Interviewer: What chemical problem does this site pose?

Designer: It mixes greasy side chains with charged ones, across strands and loops. A binder has to shield the first kind from water without leaving the second buried and unpaired. The target is an SH3 domain-containing protein from Paracoccus tegillarcae, possibly just one domain of it, and the binder is a nanobody. Every structure and binding change here is a computed prediction, not an observation.

Interviewer: The target sequence is: MRRAHVSALLALTIATGCAAGSGAVVKGAGSDDLLKLRGGPGLDQEIIIGLPDGARLTRQNCVTNNGKVWCWVFLTEKPSVSGYVSADYLAHR

The starting nanobody is: QVQLQESGGGLVQPGGSLRLSCAASGTSLVYLQVGWYRQAPGKERELVASIFKGGVTFYAESVEGRFTISRDNVKNTLYLQMNSLKPEDTAMYYCRDLFSDSWGQGTQVTVSS

Backbone model:
Amino acid sequence: MRRAHVSALLALTIATGCAAGSGAVVKGAGSDDLLKLRGGPGLDQEIIIGLPDGARLTRQNCVTNNGKVWCWVFLTEKPSVSGYVSADYLAHR
Amino acid sequence: QVQLQESGGGLVQPGGSLRLSCAASGTSLVYLQVGWYRQAPGKERELVASIFKGGVTFYAESVEGRFTISRDNVKNTLYLQMNSLKPEDTAMYYCRDLFSDSWGQGTQVTVSS
Repeated sequence: MRRAHVSALLALTIATGCAAGSGAVVKGAGSDDLLKLRGGPGLDQEIIIGLPDGARLTRQNCVTNNGKVWCWVFLTEKPSVSGYVSADYLAHR
Repeated sequence: QVQLQESGGGLVQPGGSLRLSCAASGTSLVYLQVGWYRQAPGKERELVASIFKGGVTFYAESVEGRFTISRDNVKNTLYLQMNSLKPEDTAMYYCRDLFSDSWGQGTQVTVSS
């Protein structure tokens, strides 16, 4: 809906989390660093906002890019803020 | 490009309150992700509170419920209201654009009986 056009072979992406999104929290970013919420699944993708440790997210579908897992998330407190984050920094439950 | 100046630190007794201010110039705070860090002697700096574009706030667990970050867009000023202060809140406090490489001089908060 608010994504730039990309050749949409994303239909290949298997939605392993097709249930309603699961609760997640940012963990491991460090005391003065931030997990970057990005417009796409990769370190070369535009940074939208930085998320500190403890930020509460609702996690949805994840994809693998270059051996790293990226999940589409939104801020639980403000769902209009959404994007991709590295799954390495998400704690479940 | 943005310039931030901290003020409002001081000496306060445990249980007291203090409000820190951070005057911004060069750009409007509404376009930034800004926040407060603190550093106690011998410890690493830590993010205390931040405010995102669109007004969503985050707090370190140690200050949640006691500290409130806010932004006055008319005065282009970031605030940190600190209530129920404890000795462990003693630190140098810095306001910062969270994506900046630079640190100001900070403002000292000392909580001591």

Numbering runs sequentially along each chain, with no antibody scheme. The first trial makes two mutations in the binder's CDR2 loop, Ser50Pro and Gly55Glu. What do the old residues touch?

Designer: That is unknown, because the starting design has no reliable placement on the target. Predicted affinity falls with this pair, and the placement stays uncertain. Proline restricts the backbone and glutamate adds a charge, but neither can be singled out.

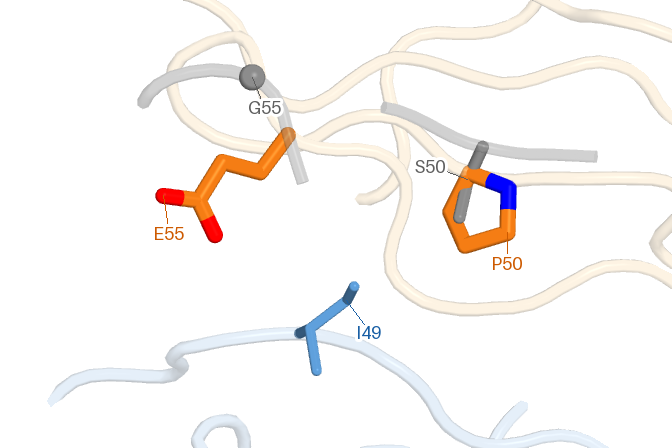
Gly55Glu and Ser50Pro near target Ile49, with the old binder overlaid on the new pose, old side chains in gray, new ones in orange and target residues in blue. In every panel, a dashed line is a polar contact in that particular model; the description keeps to bonds found in a majority of the models.

Interviewer: What about Leu98Arg with Phe99Trp, in CDR3?

Designer: Neither old residue has a known partner, and predicted affinity falls. The variant, with an added positive charge and a larger ring, has no dependable pose either, so contacts offer no explanation.

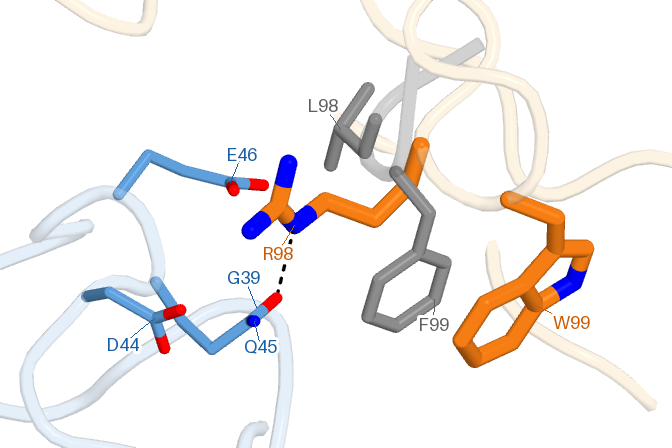
Phe99Trp and Leu98Arg near target Gly39, Asp44, Gln45 and Glu46, with the old binder overlaid on the new pose.

Interviewer: Back in CDR2, how do Ser50Asn and Gly55Tyr fare?

Designer: Again starting from unknown contacts, they bring a fall in predicted affinity. Both side chains grow and can form hydrogen bonds, but the binding position remains unresolved.

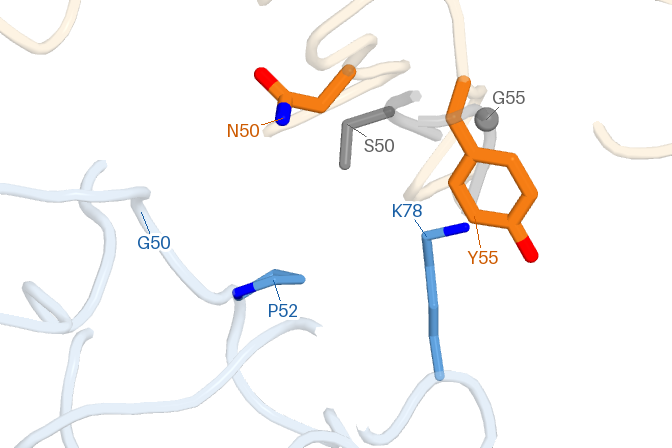
Gly55Tyr and Ser50Asn with target Gly50, Pro52 and Lys78.

Interviewer: And Gln33Pro in CDR1, together with Val56Asp in CDR2?

Designer: The original partners are uncertain here too. Predicted affinity falls. Proline removes hydrogen-bond donors and aspartate replaces a greasy group with a charge, though without a credible complex I cannot say which matters.

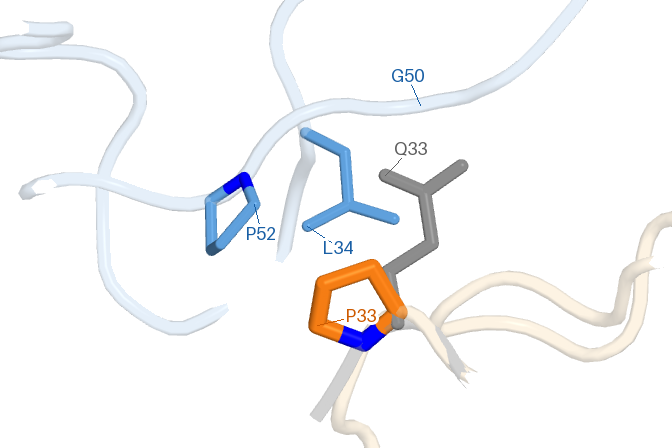
Gln33Pro near target Leu34, Gly50 and Pro52, with the old binder overlaid on the new pose.

Interviewer: Suppose Val56Lys is paired with Arg96His in CDR3.

Designer: Neither old side chain can be placed against the target. This pair, which effectively moves a positive charge between loops, makes predicted affinity fall. No trustworthy interface emerges to show why.

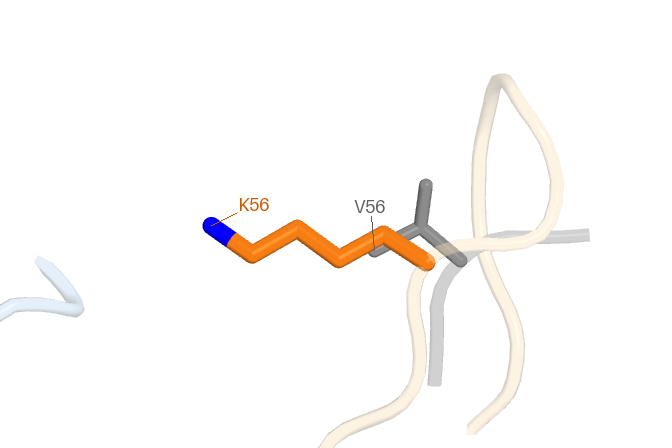
Val56Lys, with the old binder overlaid on the new pose and no target residue close enough to draw.

Interviewer: What does Leu98Tyr do alone?

Designer: It replaces a leucine whose contacts are undefined, and predicted affinity falls. An aromatic ring here is not enough to settle the pose. The starting sequence is still the working design.

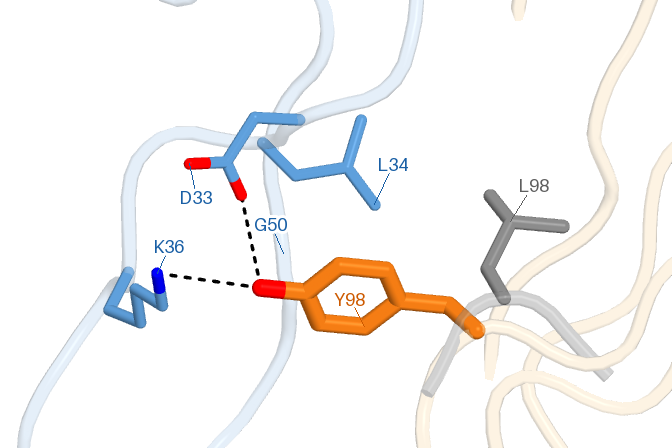
Leu98Tyr with target Asp33, Leu34, Lys36 and Gly50.

Interviewer: Take Gly55Asp with Leu98Trp, again at positions without established contacts.

Designer: Predicted affinity rises sharply, and a well-defined complex appears. Binder Asp55 forms a salt bridge with target Lys78. Binder Trp98 hydrogen-bonds to the target's Asp33 and lies against its Leu34, Lys36, Ile47 and Gly50. Tryptophan plausibly suits this mixed patch because it combines a broad nonpolar face with an NH donor. This trial cannot divide the credit between the mutations, and both enter the working design.

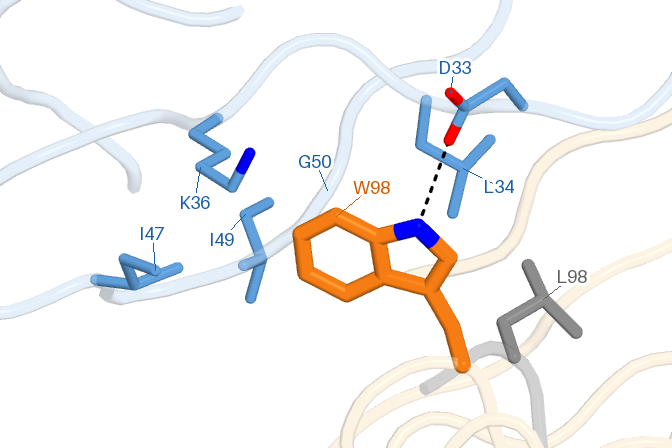
Leu98Trp with target Asp33, Leu34, Lys36, Ile47, Ile49 and Gly50.

Interviewer: From there, what happens with Asp55Tyr and Phe58Leu in CDR2?

Designer: Asp55 holds that salt bridge, while Phe58 covers the target's Ile49, Leu51, Pro52, Ala55 and Leu75. There is a large fall in predicted affinity, and the pose becomes unreliable. Losing the charge pair, shrinking the cover over that hydrophobic patch, or both could be responsible.

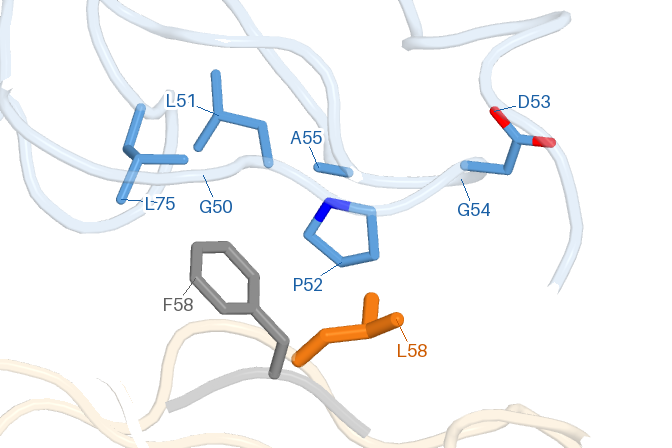
Phe58Leu with target Leu51, Pro52, Ala55 and Leu75 among the surrounding residues.

Interviewer: Binder Val56 rests against target Lys78. What follows from Val56Ile?

Designer: Predicted affinity rises. Isoleucine keeps that contact and also reaches target Ile49 and Val81, while the binder's framework Arg45 comes against target Asp32. The extra carbon probably fills space between greasy side chains while preserving valine's branched shape. Ile56 joins the working design.

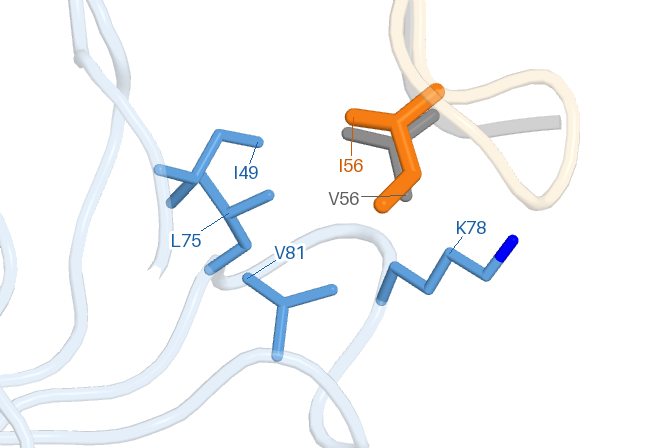
Val56Ile with target Ile49, Leu75, Lys78 and Val81.

Interviewer: Nearby, binder Gly54 makes a backbone hydrogen bond to target Lys78. What about Gly54Trp?

Designer: Predicted affinity falls a long way. The tryptophan leans on target Lys78 and Val81, but the hydrogen bond goes. Binder Ile56 also loses target Ile49 and Val81, and binder Arg45 loses target Asp32. The ring seems to make its contacts by displacing a better fit.

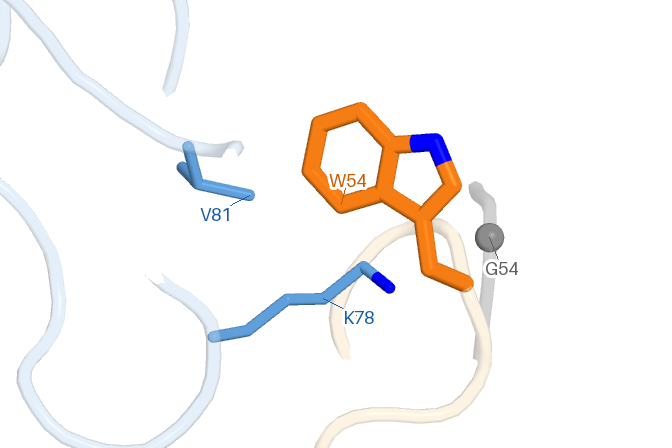
Gly54Trp with target Lys78 and Val81.

Interviewer: Consider Phe52Met in CDR2 with Phe99Leu in CDR3.

Designer: Phe52 sits against target Ile49, and Phe99 only grazes target Ile47 and Ile48. The fall in predicted affinity is steep, and the binder no longer has a clear placement. Both replacements remain hydrophobic, so shape may matter, but their effects cannot be separated.

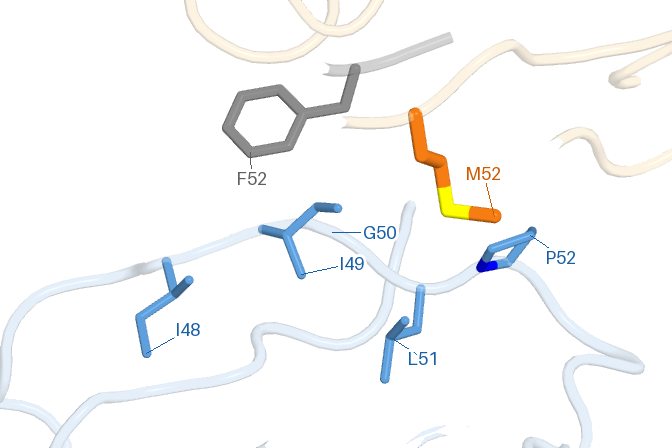
Phe52Met with target Ile48, Ile49, Gly50, Leu51 and Pro52.

Interviewer: What if Gly54Trp comes with Trp98Lys?

Designer: Gly54 has its bond to target Lys78, and Trp98 spans the patch around target Asp33 and Leu34. Predicted affinity falls heavily, leaving no dependable pose. Lysine lacks the flat ring and could be repelled by target Lys36. However, Gly54Trp is already costly alone, so lysine's share is unclear.

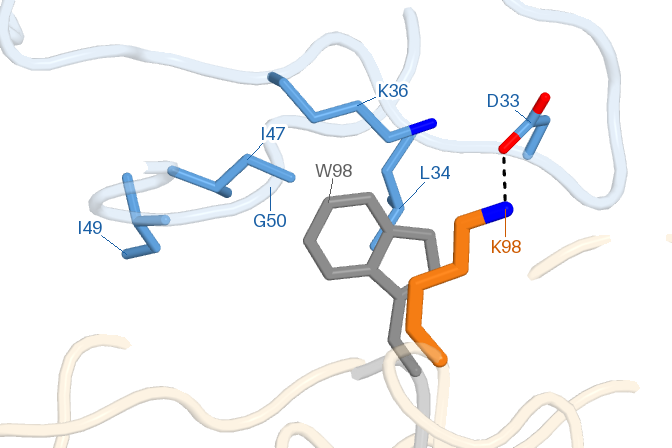
Trp98Lys with target Asp33, Leu34, Lys36, Ile47, Ile49 and Gly50.

Interviewer: Binder Ile56 touches target Ile49, Lys78 and Val81. How does Ile56Phe compare?

Designer: It brings a large fall in predicted affinity. The ring lies against target Leu75, Glu77 and Lys78, leaving Ile49 and Val81. Binder Phe58 slips off target Ile49 and Leu51, and binder Arg45 off target Asp32. Some contacts form, including binder Trp98 with target Ile49, but the ring appears too bulky for isoleucine's niche.

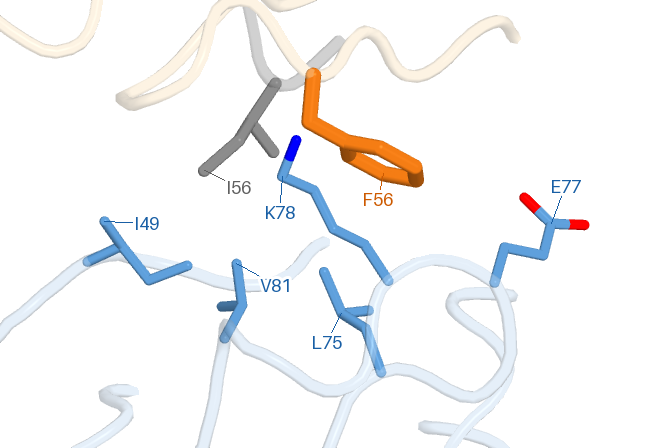
Ile56Phe with target Ile49, Leu75, Glu77, Lys78 and Val81.

Interviewer: And Ile56Ser, starting from those same isoleucine contacts?

Designer: Here too predicted affinity falls sharply. Serine merely brushes target Leu75, Lys78 and Val81. Binder Phe52 and Phe58 pick up target Leu75 and Ala55 respectively, but the framework's Tyr37 and Arg45 lose target Asp32, and its Glu44 loses a hydrogen bond to target Ser31. A small polar group probably underfills the niche, letting the whole binder shift.

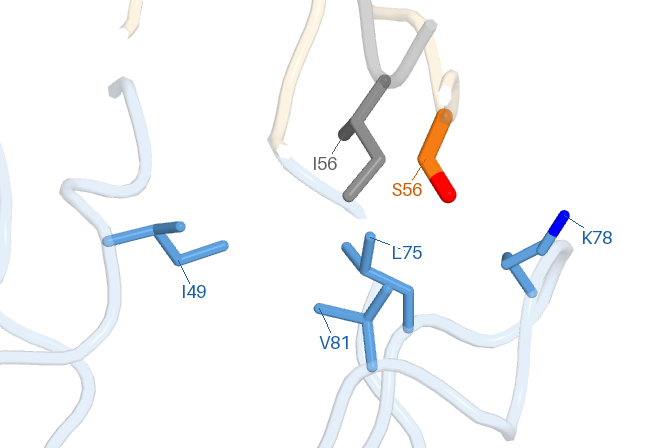
Ile56Ser with target Ile49, Leu75, Lys78 and Val81.

Interviewer: Binder Arg96 hydrogen-bonds to the backbone of target Asp32. What does Arg96Leu do?

Designer: Predicted affinity falls greatly, and the pose is no longer reliable. Leucine's side chain cannot donate that bond, and it carries no positive charge to complement this acidic loop. Either loss could explain the result.

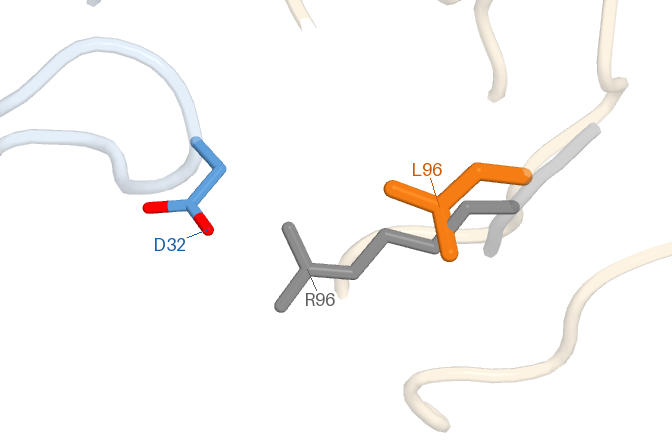
Arg96Leu with target Asp32.

Interviewer: What about Trp98Val alone?

Designer: Trp98 bonds to the target's Asp33 and covers its Leu34, Lys36, Ile47 and Gly50. With valine, predicted affinity falls steeply. Of those partners only Leu34 remains. Binder Phe99 settles against target Ile47 and Ile49, while binder Arg45 loses target Asp32. This isolates the tryptophan's importance, which likely comes from its breadth, its hydrogen bond or both.

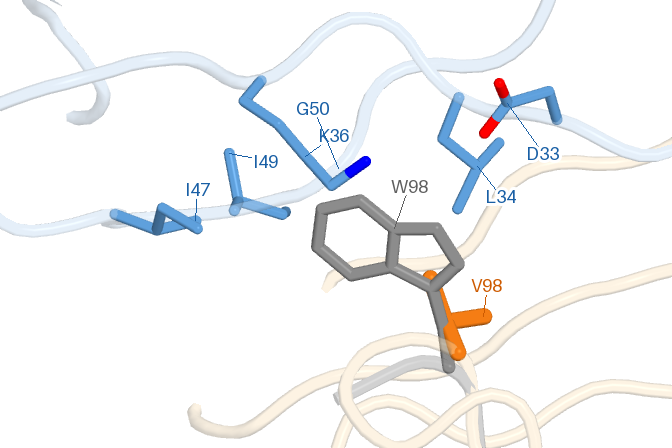
Trp98Val with target Asp33, Leu34, Lys36, Ile47, Ile49 and Gly50.

Interviewer: Binder Phe52 contacts target Ile49. How does Phe52Trp fare?

Designer: The fall in predicted affinity is large. The new ring touches target Ile48, Ile49 and Val81, and binder Trp98 also reaches Ile49, but binder Ile56 loses its hold on that residue. I infer that the extra bulk crowds a neighbor that was fitting well.

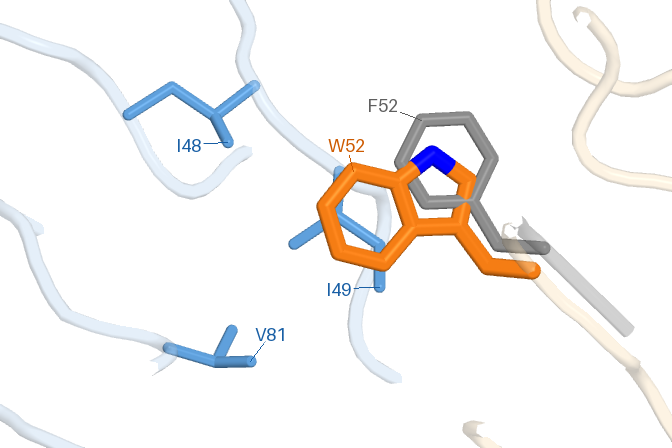
Phe52Trp with target Ile48, Ile49 and Val81.

Interviewer: And Phe52Ala, at that same contact with target Ile49?

Designer: Predicted affinity rises, so Ala52 enters the working design. Alanine still touches Ile49, although binder Gly54 and Ile56 both lose contact with target Lys78. The contacts do not explain the gain. A smaller side chain may simply relieve crowding.

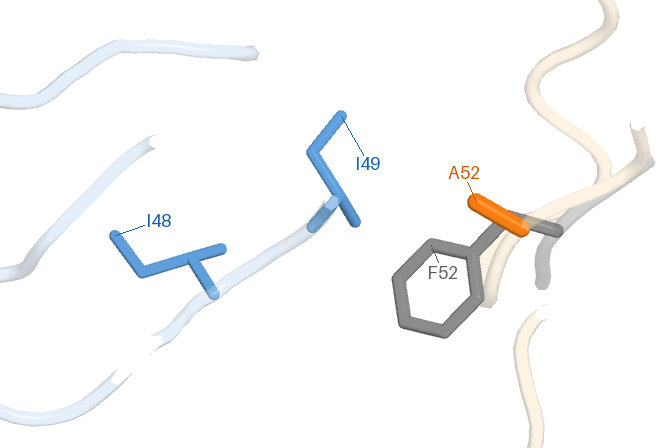
Phe52Ala with target Ile48 and Ile49.

Interviewer: Which design comes out best overall?

Designer: The one carrying Phe52Ala, Gly55Asp, Val56Ile and Leu98Trp. It has a confidently modelled interface and far higher predicted affinity than the start.

Its sequence is: QVQLQESGGGLVQPGGSLRLSCAASGTSLVYLQVGWYRQAPGKERELVASIAKGDITFYAESVEGRFTISRDNVKNTLYLQMNSLKPEDTAMYYCRDWFSDSWGQGTQVTVSS

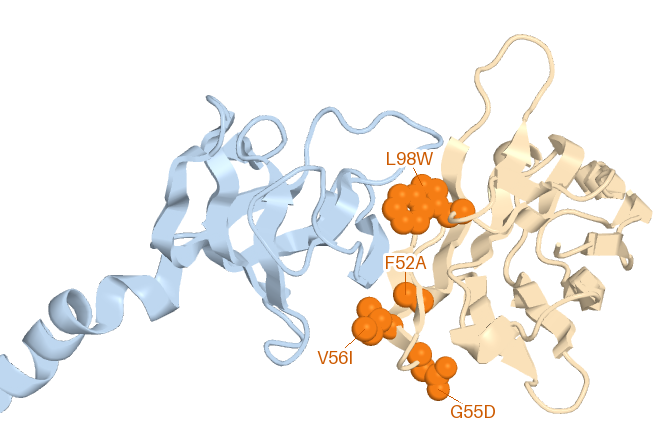
The whole final complex, with the target in pale blue, the binder in pale orange and side chains that differ from the start as orange spheres.

Interviewer: So what does this target want from a binder?

Designer: The predictions favor a broad ring with a hydrogen-bond donor at binder position 98, where tryptophan meets target Asp33 and its neighbors. They also favor Arg96, bonding to the backbone of target Asp32. The framework's Tyr37, Glu44, Arg45 and Leu47 engage the same loop at target Ser31 and Asp32, though none is tested by mutation.

Over the hydrophobic surface around target Ile49, the predictions favor a medium, branched side chain at binder position 56 and a small one at 52, beside Gly54. Binder Phe58 covers target Ile49, Leu51, Pro52 and Leu75, while binder Gln33 bonds to the backbone of target Gly50 and binder Phe99 touches target Ile47. These three change only in paired mutations, so their individual worth is uncertain. The same holds for Asp55, whose salt bridge is absent from the final interface.

What the predictions disfavor is tryptophan at binder position 52 or 54, a ring or a small polar group at 56, and trading Arg96 or Trp98 for a smaller greasy residue. Around target Ile49, added bulk appears to help only when the neighboring side chains can keep their fit.